Interviewer: The target is a polyketide cyclase/dehydrase/lipid transport protein from Actinomycetospora.

Its sequence: MVTVVNRLDVDAAPETVFDHVADLRTEAVWNPACRRVDLLGREPLGVGSRFRGTWHGMGTADAEILAFDRPWYWRTRLRFRGVDVDIVGEVTDRERGCHLTLTLELGARGVARPLLPPAGVVLRAAGRRNMRRLAEMLTMPGV

The starting minibinder: FDIIDFALSLEGEAIDVIKEGERNGGLSERQRKRLERLIKFFRLAAKVLRKLADDDDRRRRRRR

In silico complex, binder last:
């Protein structure tokens, strides 16, 4: 298993950050590797909410929210063929705004396993890029 | 899920990270060189995996 952790300080309320980032449909806005994500059920989001999406090179995945403690914590599992990815989000208070921690937990089966350690290096670097994009999106005016 | 496509997607992701780092900063020379080595690694891995798959196909056809 490979773990990739990224952190971001955000000048916004914890609820704003949680509601935006825990909704997997928004990943297509800030993650250039994500093509599209659709919700397979009704709102509101919570444990058991399911999504279907497409990531470049990884193909289509079904996703399910496994934990949902608004505005502090969520866990969503993406099931690709041969690779599972858990996205874990943690929001903590700051004196001004909040702190977001996004953790990817990757597990692979079979012949893909040896590629995970070097993949972790690439994904950690891509995660830093993605945190810049996410910060830009969360600070954009609502006009 | 194609392991060859996985390796190629990681190559592509590393290339994109380098390109964005060159435009926006925030990528050190050490980080860039490490990513360049990984690009070569994933490219080679994809070639080796493709060659092995092709060799297996030819062996099966000749045995029939």
């Amino acid at each position: 298993m490979v773990t990739v952790v990224n952190r971001l300080d955000v000048d916004a309320a914890p609820e704003t950050v949680f509601d935006h980032v825990a909704d997997l449909r928004t990943e297509a806005v800030w993650n250039p590797a994500c093509r599209r994500v659709d919700l397979l059920g009704r709102e509101p989001l919570g444990v058991g909410s399911r999504f279907r999406g497409t990531w470049h090179g990884m193909g289509t995945a079904d996703a399910e929210i496994l934990a949902f403690d608004r505005p502090w914590y969520w866990r969503t599992r993406l099931r690709f063929r041969g690779v599972d990815v858990d996205i874990v989000g943690e929001v903590t208070d700051r004196e001004r705004g909040c702190h977001l921690t996004l953790t990817l937990e990757l597990g692979a089966r079979g012949v893909a396993r040896p590629l995970l350690p070097p993949a972790g290096v690439v994904l950690r670097a891509a995660g830093r890029r993605n945190m810049r994009r996410l910060a830009e999106m969360l600070t954009m005016p609502g006009v | 899920f194609d392991i060859i496509d996985f390796a190629l997607s990681l190559e592509g992701e590393a290339i994109d990270v380098i390109k964005e780092g060159e435009r926006n900063g925030g990528l050190s020379e050490r980080q860039r060189k490490r990513l360049e080595r990984l690009i070569k690694f994933f490219r080679l891995a994809a070639k080796v995996l493709r060659k092995l798959a092709d060799d297996d196909d030819r062996r099966r056809r000749r045995r029939r």

Designer: All structures and effects on binding here are computed estimates, untested by experiment.

Interviewer: Good or bad for binding: V to Q at position 17 of the binder?

Designer: Bad, by prediction, so the starting design remains our reference. In the binder's first helix, V17 rests against the target's A125 and A126. Glutamine hydrogen-bonds to the backbone of target V122 but leaves A126, and binder D16 loses its salt bridge to target R129. This alanine patch probably prefers a compact, nonpolar partner.

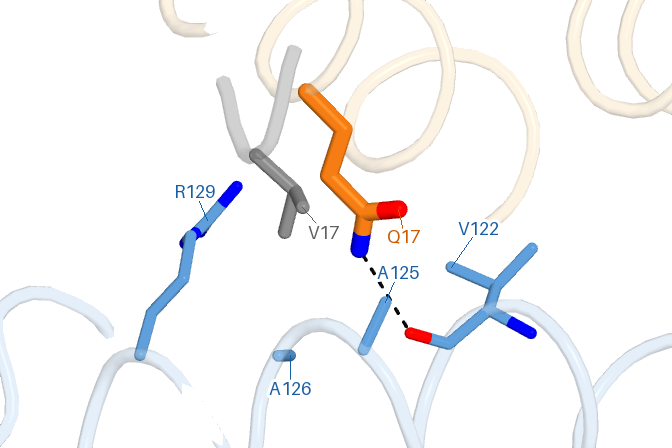
V to Q at position 17, with the old side chain gray, the new one orange, and target V122, A125, A126 and R129 blue. Each close-up shows one of several predicted models, with close polar atoms joined by dashes; the discussion ignores those that don't recur across predictions.

Interviewer: Does A to W at position 7 improve complementarity with the target?

Designer: No, predicted binding worsens sharply. A7, in the first helix, only grazes target L115. Tryptophan may be too bulky there, but the variant has no reliable modelled placement to confirm that.

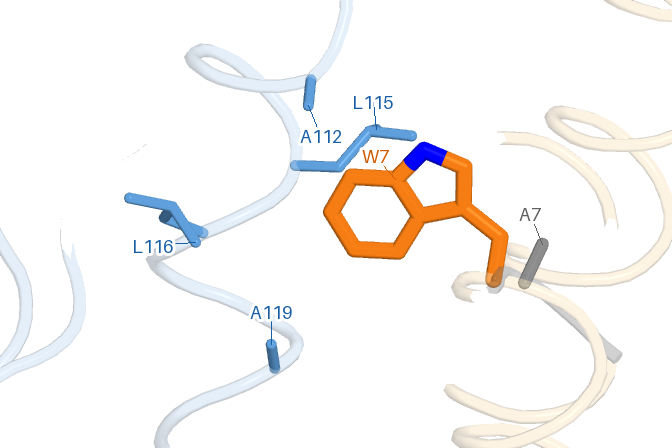
A to W at position 7, with target A112, L115, L116 and A119.

Interviewer: Is L to W at position 38 enhancing, neutral or detrimental for affinity?

Designer: Detrimental, as modelled. L38, in the second helix, lies against target V121 and V122. Tryptophan meets P118 instead, and binder L35 also loses V122, suggesting that the large ring disrupts a close hydrophobic fit.

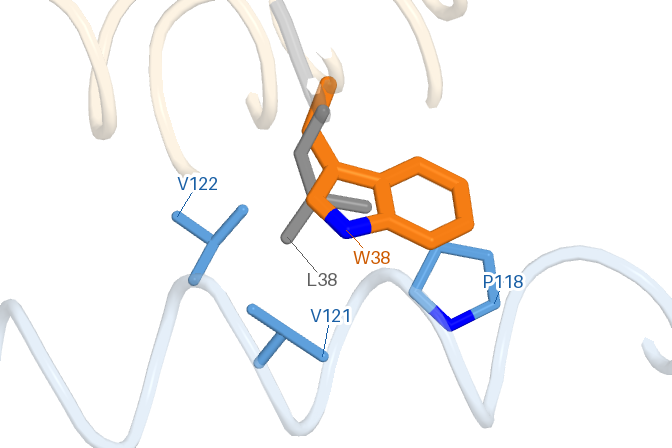
L to W at position 38, with target P118, V121 and V122.

Interviewer: Is the variant with Q to E at position 31 the better binder?

Designer: Yes, predicted better, and it becomes the reference. Q31, in the second helix, hardly reaches target R128. Glutamate, similar in size but negative, forms a salt bridge with it, while binder F6 gains target V83. Either change might contribute.

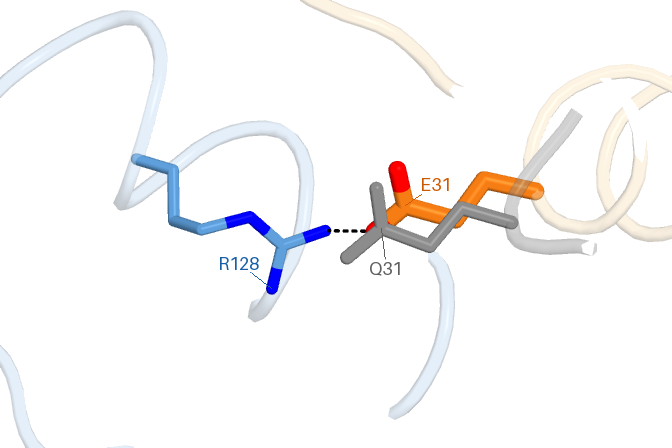
Q to E at position 31, with target R128.

Interviewer: Up, down or flat: where does L to M at position 10 take binding?

Designer: Up, in the prediction, and the swap is kept. On the first helix, leucine contacts target A119, whereas methionine also reaches V122 and L123. Binder F6 and F42 gain A119 too. The flexible, unbranched chain may settle more easily into this nonpolar surface.

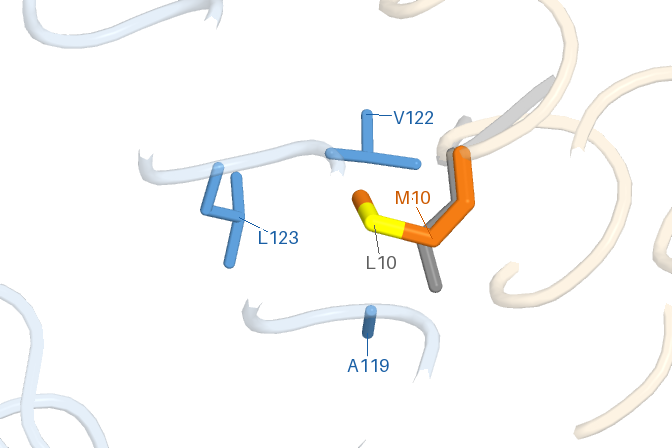
L to M at position 10, with target A119, V122 and L123.

Interviewer: What do F to I at position 1 and F to D at position 42 together do to the interaction?

Designer: They are predicted to loosen it greatly. In the reference, F1 sits in a loop against target M58 and F80 through V83, while F42, in the second helix, covers target L115, P118, A119 and V122. The variant cannot be placed with confidence. A charge on that greasy patch is plausibly costly, but neither swap is isolated.

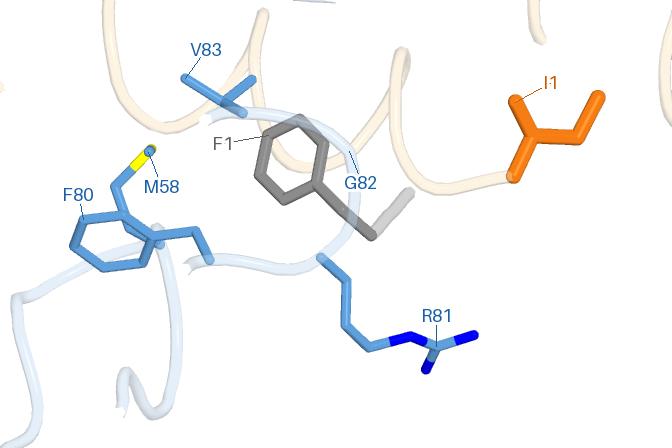
F to I at position 1, overlaid on the earlier design's pose, with target M58 and F80 through V83.

Interviewer: Good or bad: F to I at position 6 with A to M at position 14?

Designer: Very bad, by prediction. Both lie in the first helix, F6 against target M58, L115, L116 and A119, and A14 against V122. No dependable bound arrangement emerges. Losing the ring, crowding position 14, or both could be responsible.

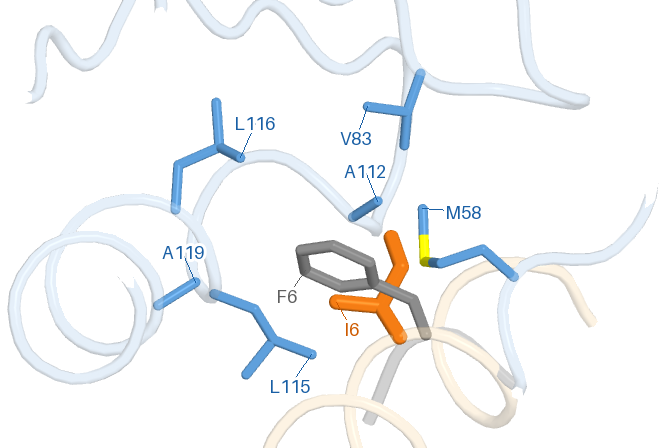
F to I at position 6, with target M58, L115, L116 and A119.

Interviewer: Do F to L at position 1 and I to A at position 3 improve the fit?

Designer: Yes, modelled binding improves, and both enter the reference. L1 holds none of the phenylalanine's contacts steadily, and A3 keeps target V111 and A112 but loses L115. Meanwhile, binder D2 settles against target R81 and G82, and binder L35 regains target V122. Smaller side chains may let this end seat better, though the credit belongs to the pair.

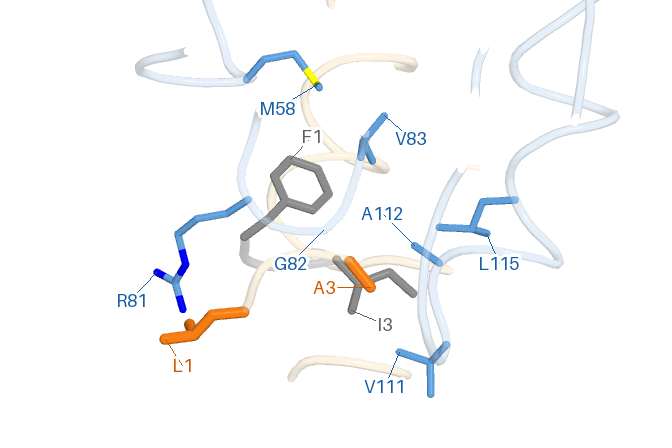
F to L at position 1 and I to A at position 3, with target R81, G82, V111, A112 and L115.

Interviewer: How would you classify R to T at position 34?

Designer: Neutral for predicted affinity, so arginine stays. R34, in the second helix, leans on target V121, which threonine only brushes. That contact seems to matter little.

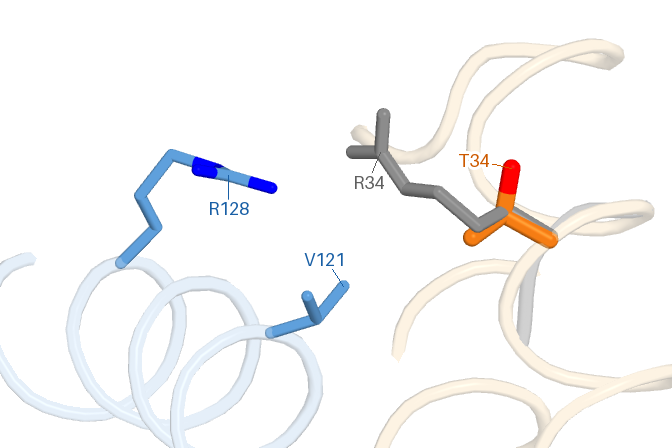
R to T at position 34, with target V121 and R128.

Interviewer: Does N to R at position 24 make a better binder?

Designer: No, predicted comparable. N24, in the first helix, skims target R132. Arginine forms a salt bridge with target E136 but also approaches the positive R133, so attraction and repulsion may cancel.

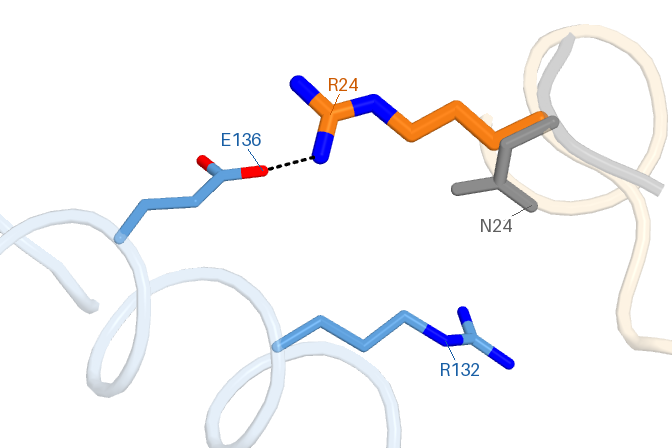
N to R at position 24, with target R132 and E136.

Interviewer: Up, down or flat for N to K at position 24?

Designer: Flat, as computed, so asparagine stays. Lysine also pairs with target E136, while binder D16 loses its bridge to target R129. With either positive residue, reaching E136 brings no apparent net benefit.

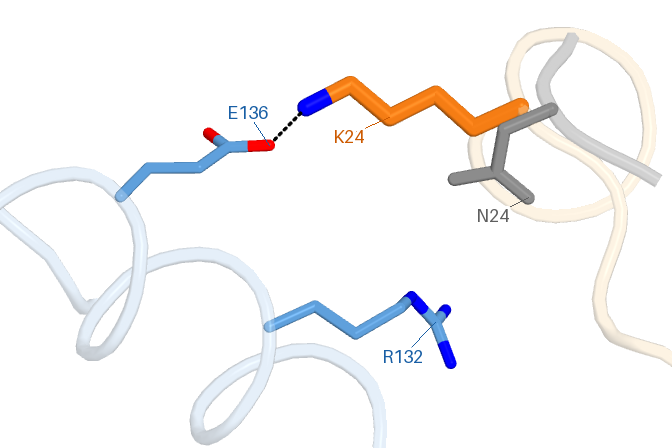
N to K at position 24, with target R132 and E136.

Interviewer: Say what L to F at position 49 does to the interaction.

Designer: Nothing notable; it is expected to hold, and leucine stays. L49, in the second helix, touches target V111. Phenylalanine adds L115, but extra nonpolar contact apparently offers little here.

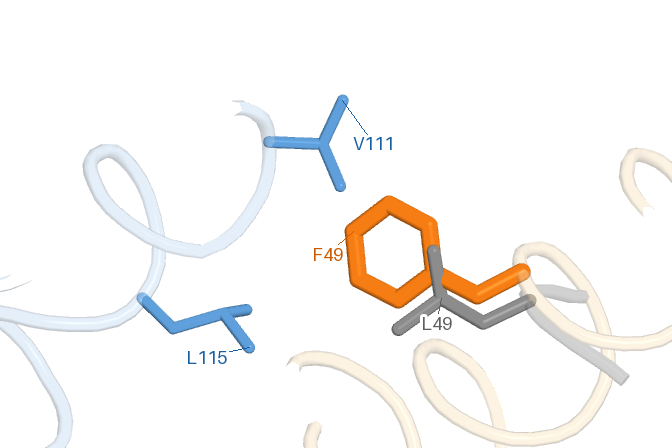
L to F at position 49, with target V111 and L115.

Interviewer: Good or bad for binding: E to M at position 31?

Designer: Neither, by prediction, and glutamate stays. Methionine gives up the salt bridge to target R128 and scarcely meets V121. The bridge therefore looks dispensable in this reference, and the contacts don't explain why glutamate's earlier gain survives its replacement.

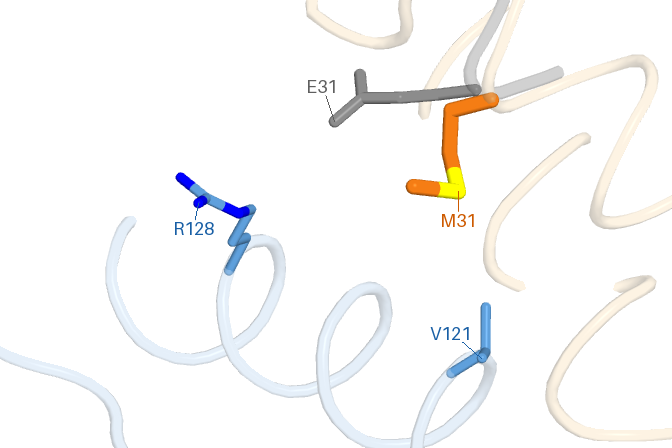
E to M at position 31, with target V121 and R128.

Interviewer: Does V to W at position 17 improve complementarity?

Designer: No, predicted binding is far worse. Tryptophan keeps target A125 but trades A126 for R129. Binder D16 loses its bridge to that arginine, and binder L35 loses target V122. As with glutamine, a larger residue seems to disturb the surrounding contacts.

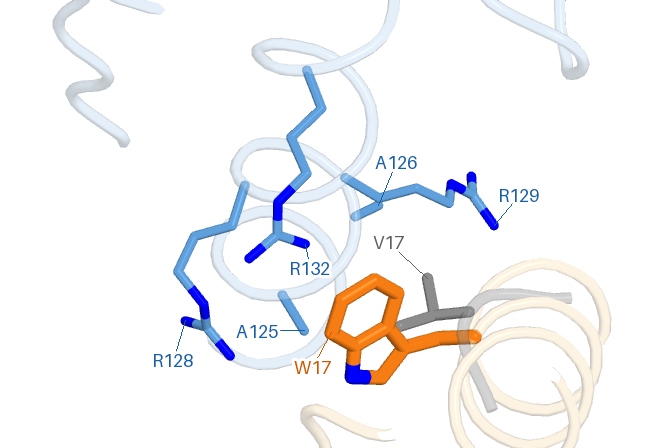
V to W at position 17, with target A125, A126 and R129.

Interviewer: Enhancing, neutral or detrimental: R to G at position 61?

Designer: Neutral, as modelled, and it isn't kept. Neither residue, near the end of the second helix, has lasting contact with the target. Binder E20 gains a salt bridge to target R132 without evident benefit.

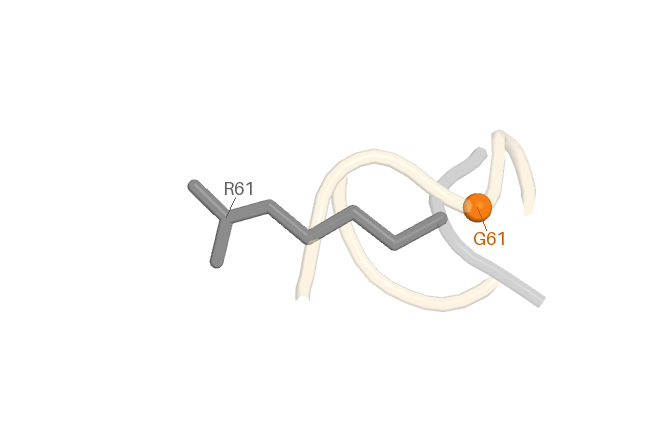
R to G at position 61, with the old binder overlaid on the new pose and no target residue near enough to draw.

Interviewer: Is the variant with E to L at position 20 the better binder?

Designer: No, predicted worse. E20, in the first helix, lies along target R129 and forms a salt bridge with R133. Leucine keeps the R129 contact but cannot pair with a charge, and binder D16's bridge also goes. This arginine-rich stretch probably favors an acidic partner.

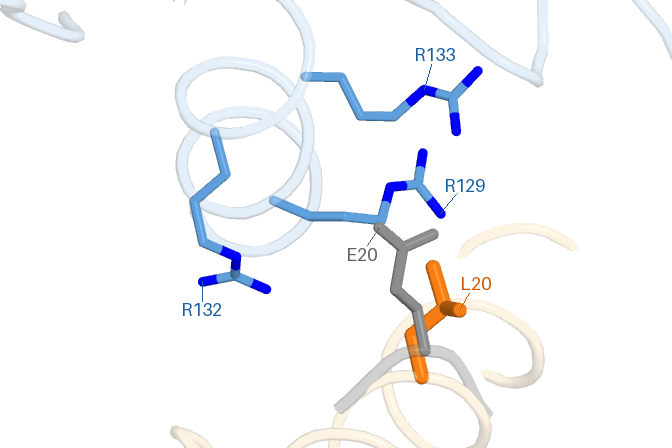
E to L at position 20, with target R129, R132 and R133.

Interviewer: Up, down or flat: M to W at position 10 with E to Y at position 31?

Designer: Far down, in the prediction. W10 retains methionine's contacts with target A119 and L123 and adds V122. Y31 exchanges the bridge to target R128 for contact with V121 and A125, including a hydrogen bond to V121's backbone. However, binder D16 loses target R129, and binder F42 loses target L115. The rings may strain the overall fit, but their effects can't be separated.

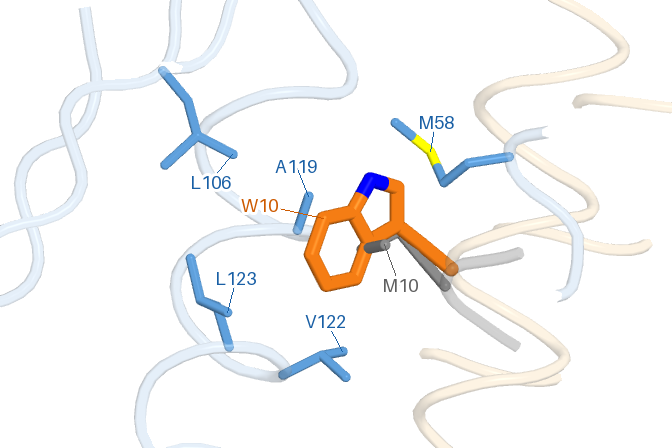
M to W at position 10, with target M58, L106, A119, V122 and L123.

Interviewer: What does D to R at position 5 do to the interaction?

Designer: It is predicted to hold much as before, so aspartate stays. D5, early in the first helix, only just reaches target G57. Arginine lies against target M58 but brings its positive charge near R81, possibly offsetting the added packing.

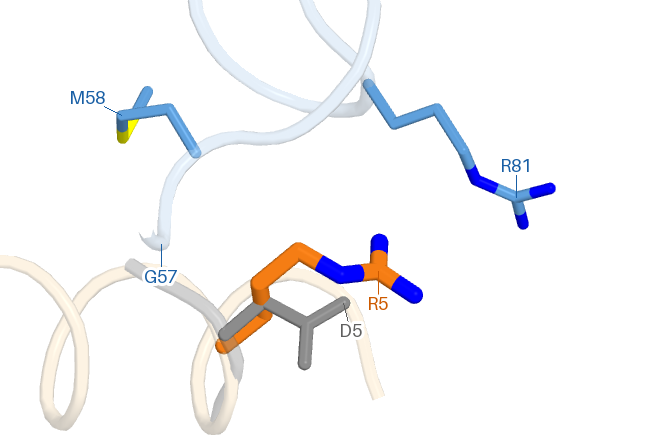
D to R at position 5, with target G57, M58 and R81.

Interviewer: Which design comes out best overall?

Designer: The one combining F to L at position 1, I to A at position 3, L to M at position 10 and Q to E at position 31. It is predicted to bind far better than the start, with a confidently modelled interface.

Its sequence: LDAIDFALSMEGEAIDVIKEGERNGGLSERERKRLERLIKFFRLAAKVLRKLADDDDRRRRRRR

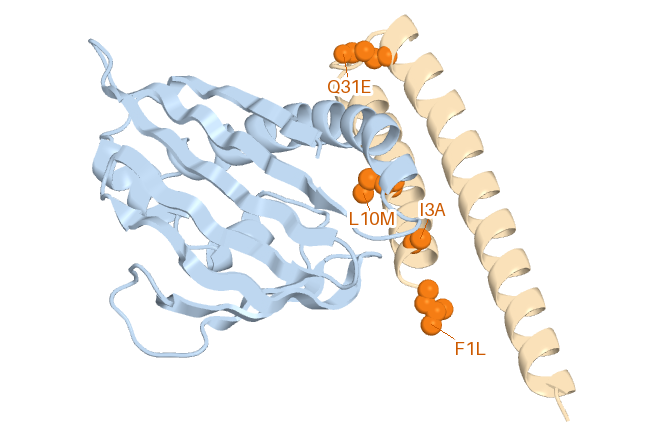
The final complex, with the target pale blue, the binder pale orange and the side chains that differ from the start as orange spheres.

Interviewer: What does this target want from a binder?

Designer: The predictions favor a closely fitted hydrophobic face against the target helix from L115 to A126. The binder supplies aromatic F6, F41 and F42, flexible M10, aliphatic L35 and L38, and compact A14 and V17, though several of these are never varied alone. Smaller residues at positions 1 and 3 are favored as a pair.

Beside that face, the binder's acidic E13, D16 and E20 meet target R129 and R133. At binder position 31, glutamate is favored over glutamine, with methionine comparable to glutamate. The swaps at 5, 24, 34, 49 and 61 make little predicted difference.

The predictions argue against tryptophan at 7, 17 or 38, glutamine at 17 and leucine at 20. They also disfavor the paired swaps at 1 and 42, at 6 and 14, and at 10 and 31. Along this helix, they favor matching the available space over adding bulk.